# A minibinder against D,D-heptose 1,7-bisphosphate phosphatase

The starting design is a 67-residue minibinder that lays its strands against helices and an exposed strand of the target, D,D-heptose 1,7-bisphosphate phosphatase from an Acidobacteriota bacterium. All structures and binding outcomes here are computed predictions, not measurements.

Target sequence: MNRALFLDRDGVLDALVHYADGWGAPRTPAELRLLPGVRDAVARAAHNGWSIFVISNQPDAAKGYTTRESLQAVHAELLEQLDGAPIREFFYCFHRAEDRCECRKPEPFFVLEAAKKYAIDRGASWFVGDVDTDVEAGRRAGCRTALLEYPHSSSKRGAQKPDLICRDLDHFVRTLIGQPSSNGSQSQD

Starting design: MDDLLADIATSVRVREKARERASSGEPFEVEVRGRRRTFQALRHRGRLYVWLIDPETDVIVSALRLR

In silico complex, binder last:
């Protein structure tokens, strides 16, 4: 069976945007900014045998802040900036919380779907995010959980107990495989 | 071992329909690997993108760039 990384999008792959009412996801493609080291981290994990998936709640069109078309264009821009980094599949839920759908995190729906489709060993897999909702989704799915300390989402974490806490995705991937970016080299603590 | 996303990315029929529908955003169906699949398409920076959609839940199961 295969091992997977299930990644949140915003605060993990791309930066949050500062709006007048607080920090939120990009709403237009011009606002999308890939975080430092993300392409290399994704490539390194894939080279070490991890299948990589993205699972993201994207309610801003349903909330009236933008359009479904604009959110699709944000995704297209994300793919441009990822420049072929090996992500196996993206799963988006466009519902608001009050829509009470079956797929929105913390529901484990997309992890379970991916596991069925790709024969994923969920117990050997990780869910990686920057907020407590991601930790809960991973726990419900039977994954190990990693919480990234992205600065602009700190108010949305601290109540869940992840299996690992890291600074960012690059730090997590290096910790996961126990090696620095150069093959065969080891960091001295 | 089947890779549905790879078959979608290389499907001439998906690409042809996506090209037709990208400006309107209207959903379309193409048979891939013996099953009807529902898509939406858009053009971004001159490139064609498609989303694979679950028509029962209006959930996007996957998104990818076409060749």
């Amino acid at each position: 069976m295969n091992r997977a990384l299930f990644l949140d999008r915003d605060g993990v792959l791309d930066a949050l945007v500062h709006y007048a009412d607080g920090w939120g996801a990009p709403r237009t493609p011009a606002e999308l900014r890939l975080l430092p080291g993300v392409r290399d981290a994704v490539a390194r994990a894939a080279h070490n045998g991890w299948s990589i998936f993205v699972i993201s709640n994207q309610p801003d069109a349903a909330k009236g802040y933008t359009t479904r078309e604009s959110l699709q264009a944000v995704h297209a821009e994300l793919l441009e900036q990822l420049d072929g980094a090996p992500i196996r599949e993206f799963f988006y839920c466009f519902h608001r919380a009050e829509d009470r759908c079956e797929c929105r995190k913390p529901e484990p729906f997309f992890v379970l779907e991916a596991a069925k489709k790709y024969a994923i060993d969920r117990g050997a897999s990780w869910f990686v995010g920057d907020v407590d909702t991601d930790v809960e989704a991973g726990r419900r799915a039977g994954c190990r959980t990693a919480l990234l300390e992205y600065p602009h989402s700190s108010s949305k974490r601290g109540a869940q107990k992840p299996d690992l806490i890291c600074r960012d995705l690059d730090h997590f991937v290096r910790t996961l495989i126990g090696q620095p970016s150069s093959n065969g080299s080891q960091s001295q603590d | 071992m089947d890779d549905l996303l790879a078959d979608i990315a290389t499907s001439v029929r998906v690409r042809e329909k996506a090209r037709e529908r990208a400006s309107s955003g209207e959903p379309f169906e193409v048979e891939v690997r013996g099953r009807r699949r529902t898509f939406q398409a858009l053009r971004h920076r001159g490139r064609l993108y498609v989303w694979l959609i679950d028509p029962e839940t209006d959930v996007i199961v996957s998104a990818l760039r076409l060749r």

Binder residues L42, H44, Y49 and W51 cover the target helix bearing Q72, H75 and A76, while the binder's R45, R47 and R65 form salt bridges with its glutamates, E77 and E80. On the binder's fourth strand, I60 pairs backbone to backbone with target Y92. This is the first working design, and each candidate is made from and compared with the working design of the moment.

## R45→L/A63→V

What happens with leucine at binder loop position 45 and valine at position 63, on the fourth strand? The candidate is less likely to bind, by the model.

R45 had formed a salt bridge with target E77 and leaned against E80, while A63 touched target H75. The new complex cannot be placed reliably. Lost charge or added bulk could be responsible, and neither replacement is kept.

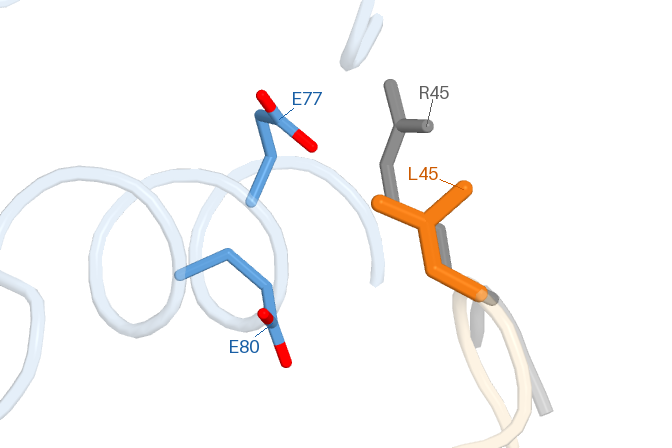
R45→L near target E77 and E80, with the old side chain gray, the new one orange and target residues blue. These views use one predicted model apiece and draw its polar contacts as dashes; the description keeps to bonds found in a majority of the models.

## R45→K

How does lysine fare in the same loop? Predicted binding is essentially unchanged.

K45 retains the salt bridge to target E77 but gives up the contact with E80, suggesting that positive charge matters more than arginine's particular shape. The working design keeps R45.

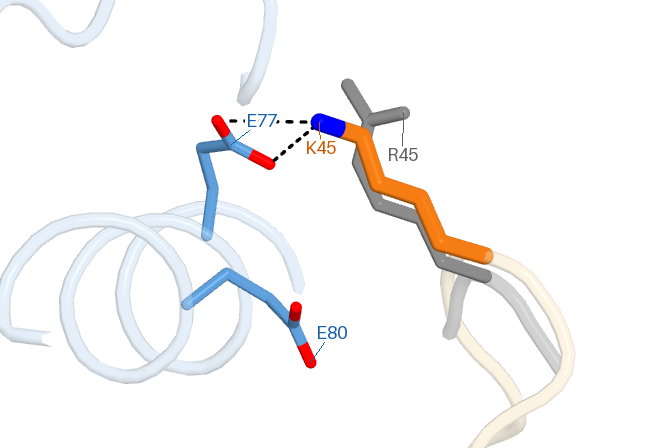
R45→K beside target E77 and E80.

## R47→D

What does aspartate do at position 47, on the binder's third strand? It is predicted to weaken binding.

R47 had rested against target E80 and paired with its charge. Aspartate would plausibly repel that glutamate, although the modelled complex is too uncertain to show this. R47 stays.

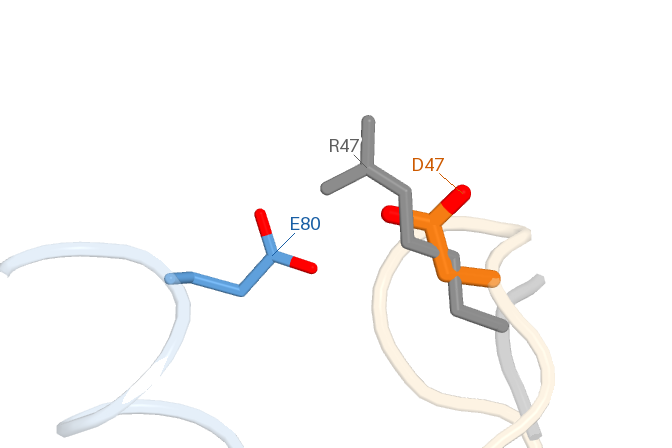
R47→D beside target E80.

## R45→D/L64→T

What follows from aspartate in the loop together with threonine on the fourth strand? The calculation disfavors the pair.

R45 had bridged to target E77, whereas L64 only grazed target L79. No dependable arrangement emerges for the candidate. An acid facing E77 and E80 is a reasonable suspect, but its effect cannot be separated from threonine's. Both are dropped.

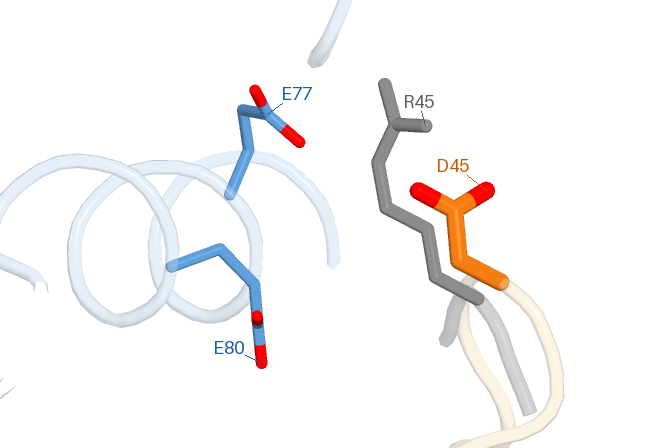
R45→D beside target E77 and E80.

## I60→L

Does it matter which isomer occupies position 60 on the fourth strand? Here, predicted binding stays about the same.

Leucine still touches target F94, but the backbone hydrogen bond to target Y92 disappears, and binder R47 no longer nestles against target E80. These losses carry no evident cost in this design, and I60 remains.

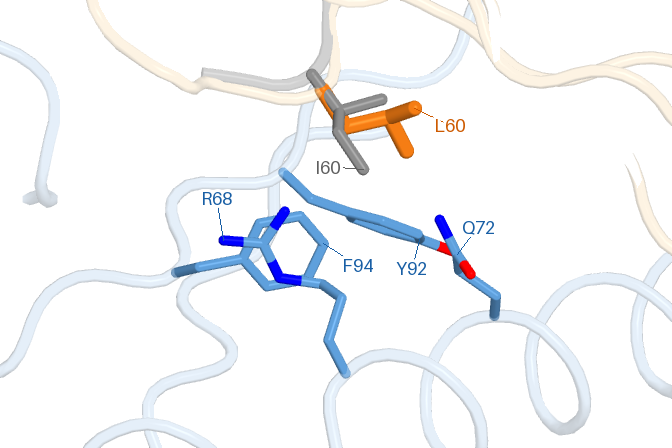
I60→L among target R68, Q72, Y92 and F94.

## Y49→V/W51→F

How does the binder respond to smaller side chains at these third-strand positions? It is predicted to bind more tightly.

V49 keeps tyrosine's contact with target A76 but loses both the contact with L79 and the hydrogen bond to E80. F51 lies against target Q72 and H75, as tryptophan did. Elsewhere, binder L42 reaches target A73, and binder S62 gains a hydrogen bond to target E89. Less bulk may let the sheet settle better on the helix, though neither replacement can be credited alone. Both enter the working design.

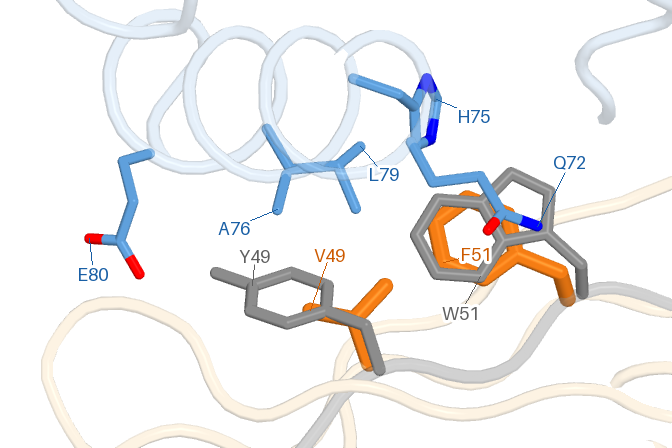
Y49→V/W51→F facing target Q72, H75, A76, L79 and E80.

## V59→A

What comes of trimming this fourth-strand valine to alanine? Predicted binding is greatly improved.

In the working design, V59 touches target C103 and F110; alanine keeps only F110. Nearby, binder T57 trades a backbone hydrogen bond to target H95 for contact with E102, and binder D58 gains a backbone hydrogen bond to target R68. The bond from binder S62 to target E89 is lost. The smaller side chain may allow this end of the strand to seat more comfortably. A59 is carried forward.

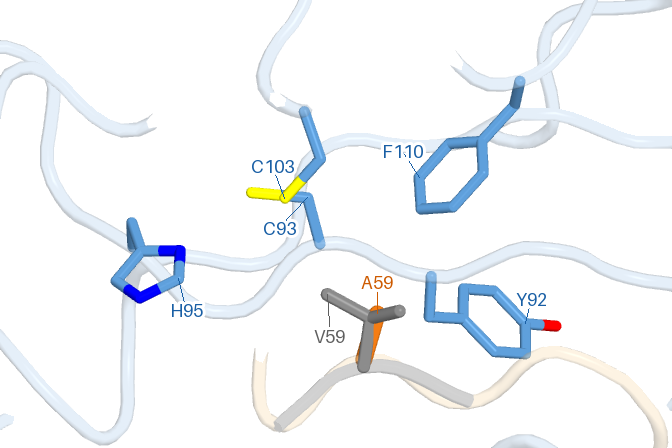
V59→A near target Y92, C93, H95, C103 and F110.

## L64→H

What does histidine do farther along the strand? It is predicted to strengthen binding.

L64 had no persistent partner in the working design. H64 hydrogen-bonds to target E89 and the backbone of R88, and rests against E89 and F90. A polar ring seems to suit this edge, offering bonds that leucine's side chain cannot make. Binder V49 also reaches target L79, binder S62 regains its bond to target E89, and the backbone of binder A63 bonds to target H75. H64 joins the working design.

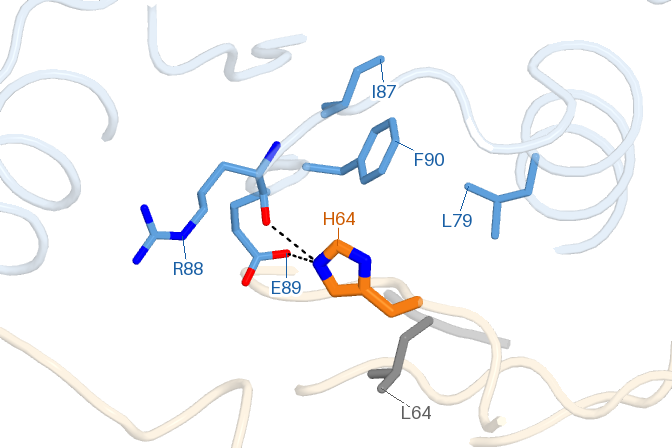
L64→H among target L79, I87, R88, E89 and F90.

## S62→E

How does glutamate compare with serine at this fourth-strand position? The candidate is far less likely to bind, by the model.

Serine's hydrogen bond to target E89 gives way to a negative charge close to that same glutamate. Repulsion probably disturbs the wider fit, since binder V49, T57 and A63 also lose interactions with target L79, E102 and H75, respectively. S62 stays.

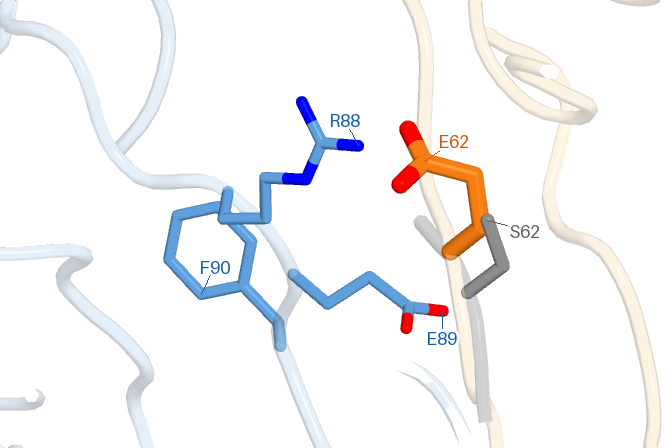
S62→E near target R88, E89 and F90.

## E56→Y/A63→V

What is the effect of tyrosine at loop position 56 combined with valine at 63? Predicted binding is sharply reduced.

Neither glutamate nor tyrosine at 56 engages the target consistently. V63 still touches target H75 but lacks alanine's backbone hydrogen bonds to H75 and E89. Binder V49 leaves target A76 and L79, and binder D58 loses its backbone bond to target R68. Crowding at 63 would fit both candidates containing this valine, but it is never tested alone. The pair is set aside.

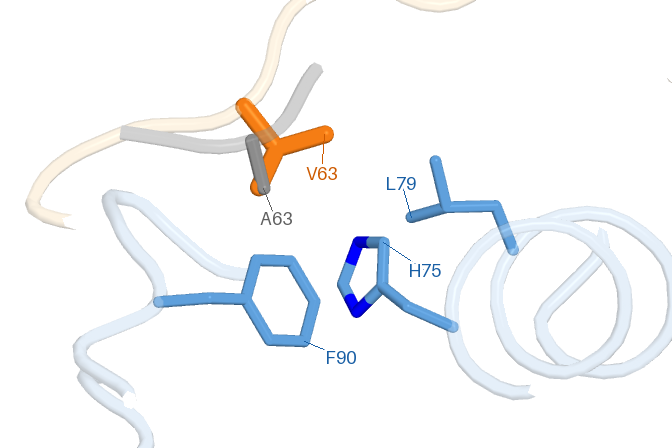
A63→V near target H75, L79 and F90.

## I60→K

How does lysine fare at position 60? The calculation strongly disfavors it.

I60 had lain against target Y92 and F94 while pairing with the Y92 backbone. Lysine gives up all of this and meets target F109 and F110 instead. Binder L42, H44 and T57 lose contacts too, suggesting that a long, charged side chain shifts the binder away from its earlier fit. I60 stays.

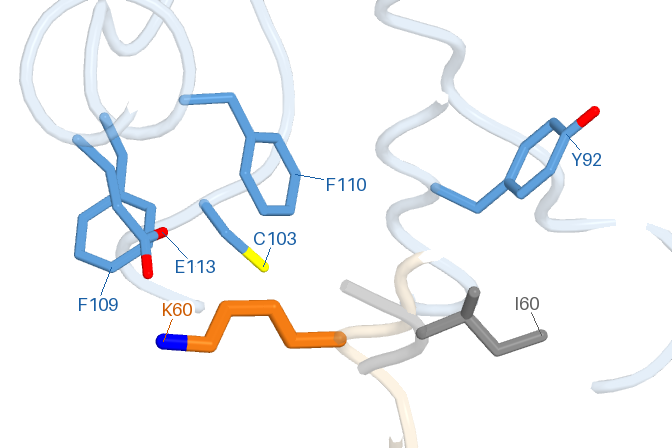
I60→K near target Y92, C103, F109, F110 and E113, with the old binder laid onto the new pose.

## I60→L

What does leucine do at 60 in the present working design? This candidate is predicted to bind much more weakly.

Leucine preserves the contacts with target Y92 and F94, including the backbone bond, so the local interactions do not explain the result. Elsewhere, binder M1 gains contact with target R88, but V49 leaves target L79, and hydrogen bonds from binder D58 to target R68 and binder S62 to target E89 vanish. Since this replacement was neutral earlier, its effect appears to depend on the surrounding sequence. It is not kept.

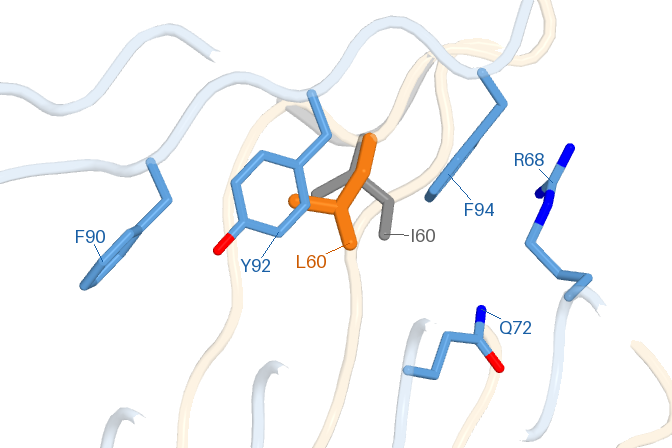
I60→L among target R68, Q72, F90, Y92 and F94.

## D2→E

What happens when the acid near the binder's N-terminus is lengthened? The model sees no real change in binding.

D2 only brushed target K117, whereas E2 forms a salt bridge with target R88 and touches Y118. A bridge from a possibly mobile chain end may contribute little. The working design keeps D2.

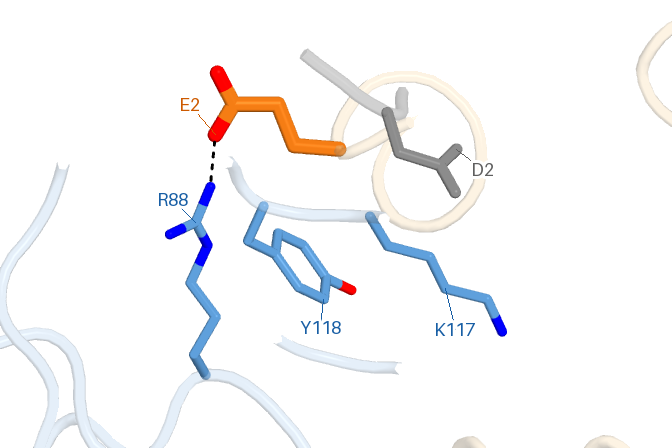
D2→E near target R88, K117 and Y118.

## Q40→I

How does isoleucine serve at position 40, on the second strand? It is predicted to weaken binding substantially.

Q40 had hydrogen-bonded to target Q72, which isoleucine's nonpolar side chain merely skims. Binder L42 loses contact with target A73, and binder S62 and A63 lose bonds to target E89 and H75, respectively. The glutamine pairing may help align the sheet, and Q40 stays.

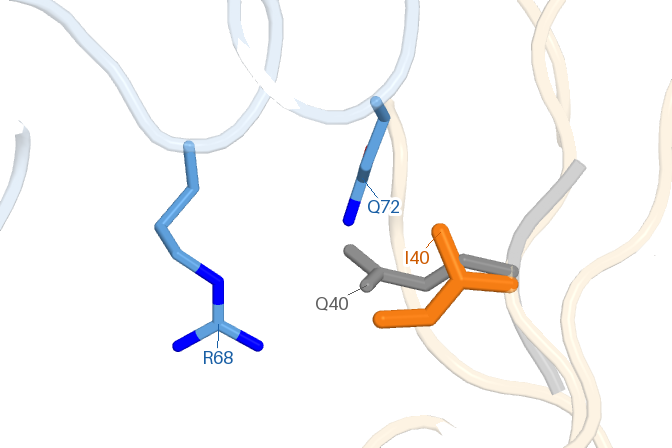
Q40→I near target R68 and Q72.

## D2→E/I60→L

What do these replacements do together? Predicted binding falls steeply.

E2 again bridges to target R88. L60 keeps isoleucine's interactions with target Y92 and F94 and adds F90. However, binder V49 and T57 lose contact with target L79 and C103, and binder D58 loses its backbone bond to target R68. The separate candidates point to I60→L as the likely cause. Neither replacement is adopted.

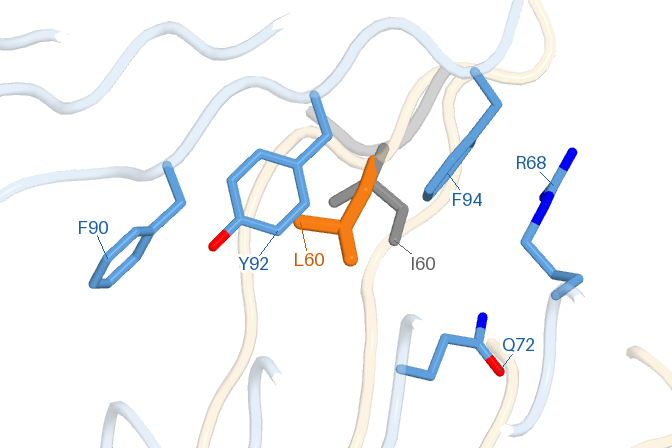
I60→L beside target R68, Q72, F90, Y92 and F94.

## What the target asks of a binder

The best design carries Y49→V/W51→F/V59→A/L64→H. Its modelled interface is confident, and it is predicted to bind far more tightly than the starting design.

Final design: MDDLLADIATSVRVREKARERASSGEPFEVEVRGRRRTFQALRHRGRLVVFLIDPETDAIVSAHRLR

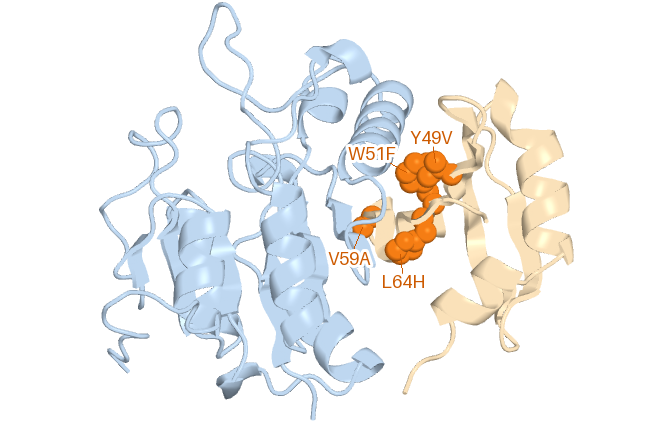
The final complex, with the target pale blue, the binder pale orange and side chains that differ from the start as orange spheres.

Along the target's helix, the predictions favor positive binder side chains facing E77 and E80: arginine or lysine at 45, and arginine at 47. Binder L42, H44 and R65 also hold this helix, though none was varied. The calculation prefers the smaller hydrophobic pair V49 and F51 over the helix's middle, and a hydrogen-bonding glutamine at 40 opposite target Q72.

On the binder's fourth strand, the predictions favor a small alanine at 59 against target F110, isoleucine at 60 against target Y92 and F94, and the uncharged hydrogen-bonding groups of S62 and H64 near target E89. Alanine is the safer choice at 63, beside target H75.

They argue against acids facing the target's glutamates, a nonpolar side chain at 40, and lysine or, in the final setting, even leucine at 60. An added salt bridge at the binder's N-terminus brings no predicted gain.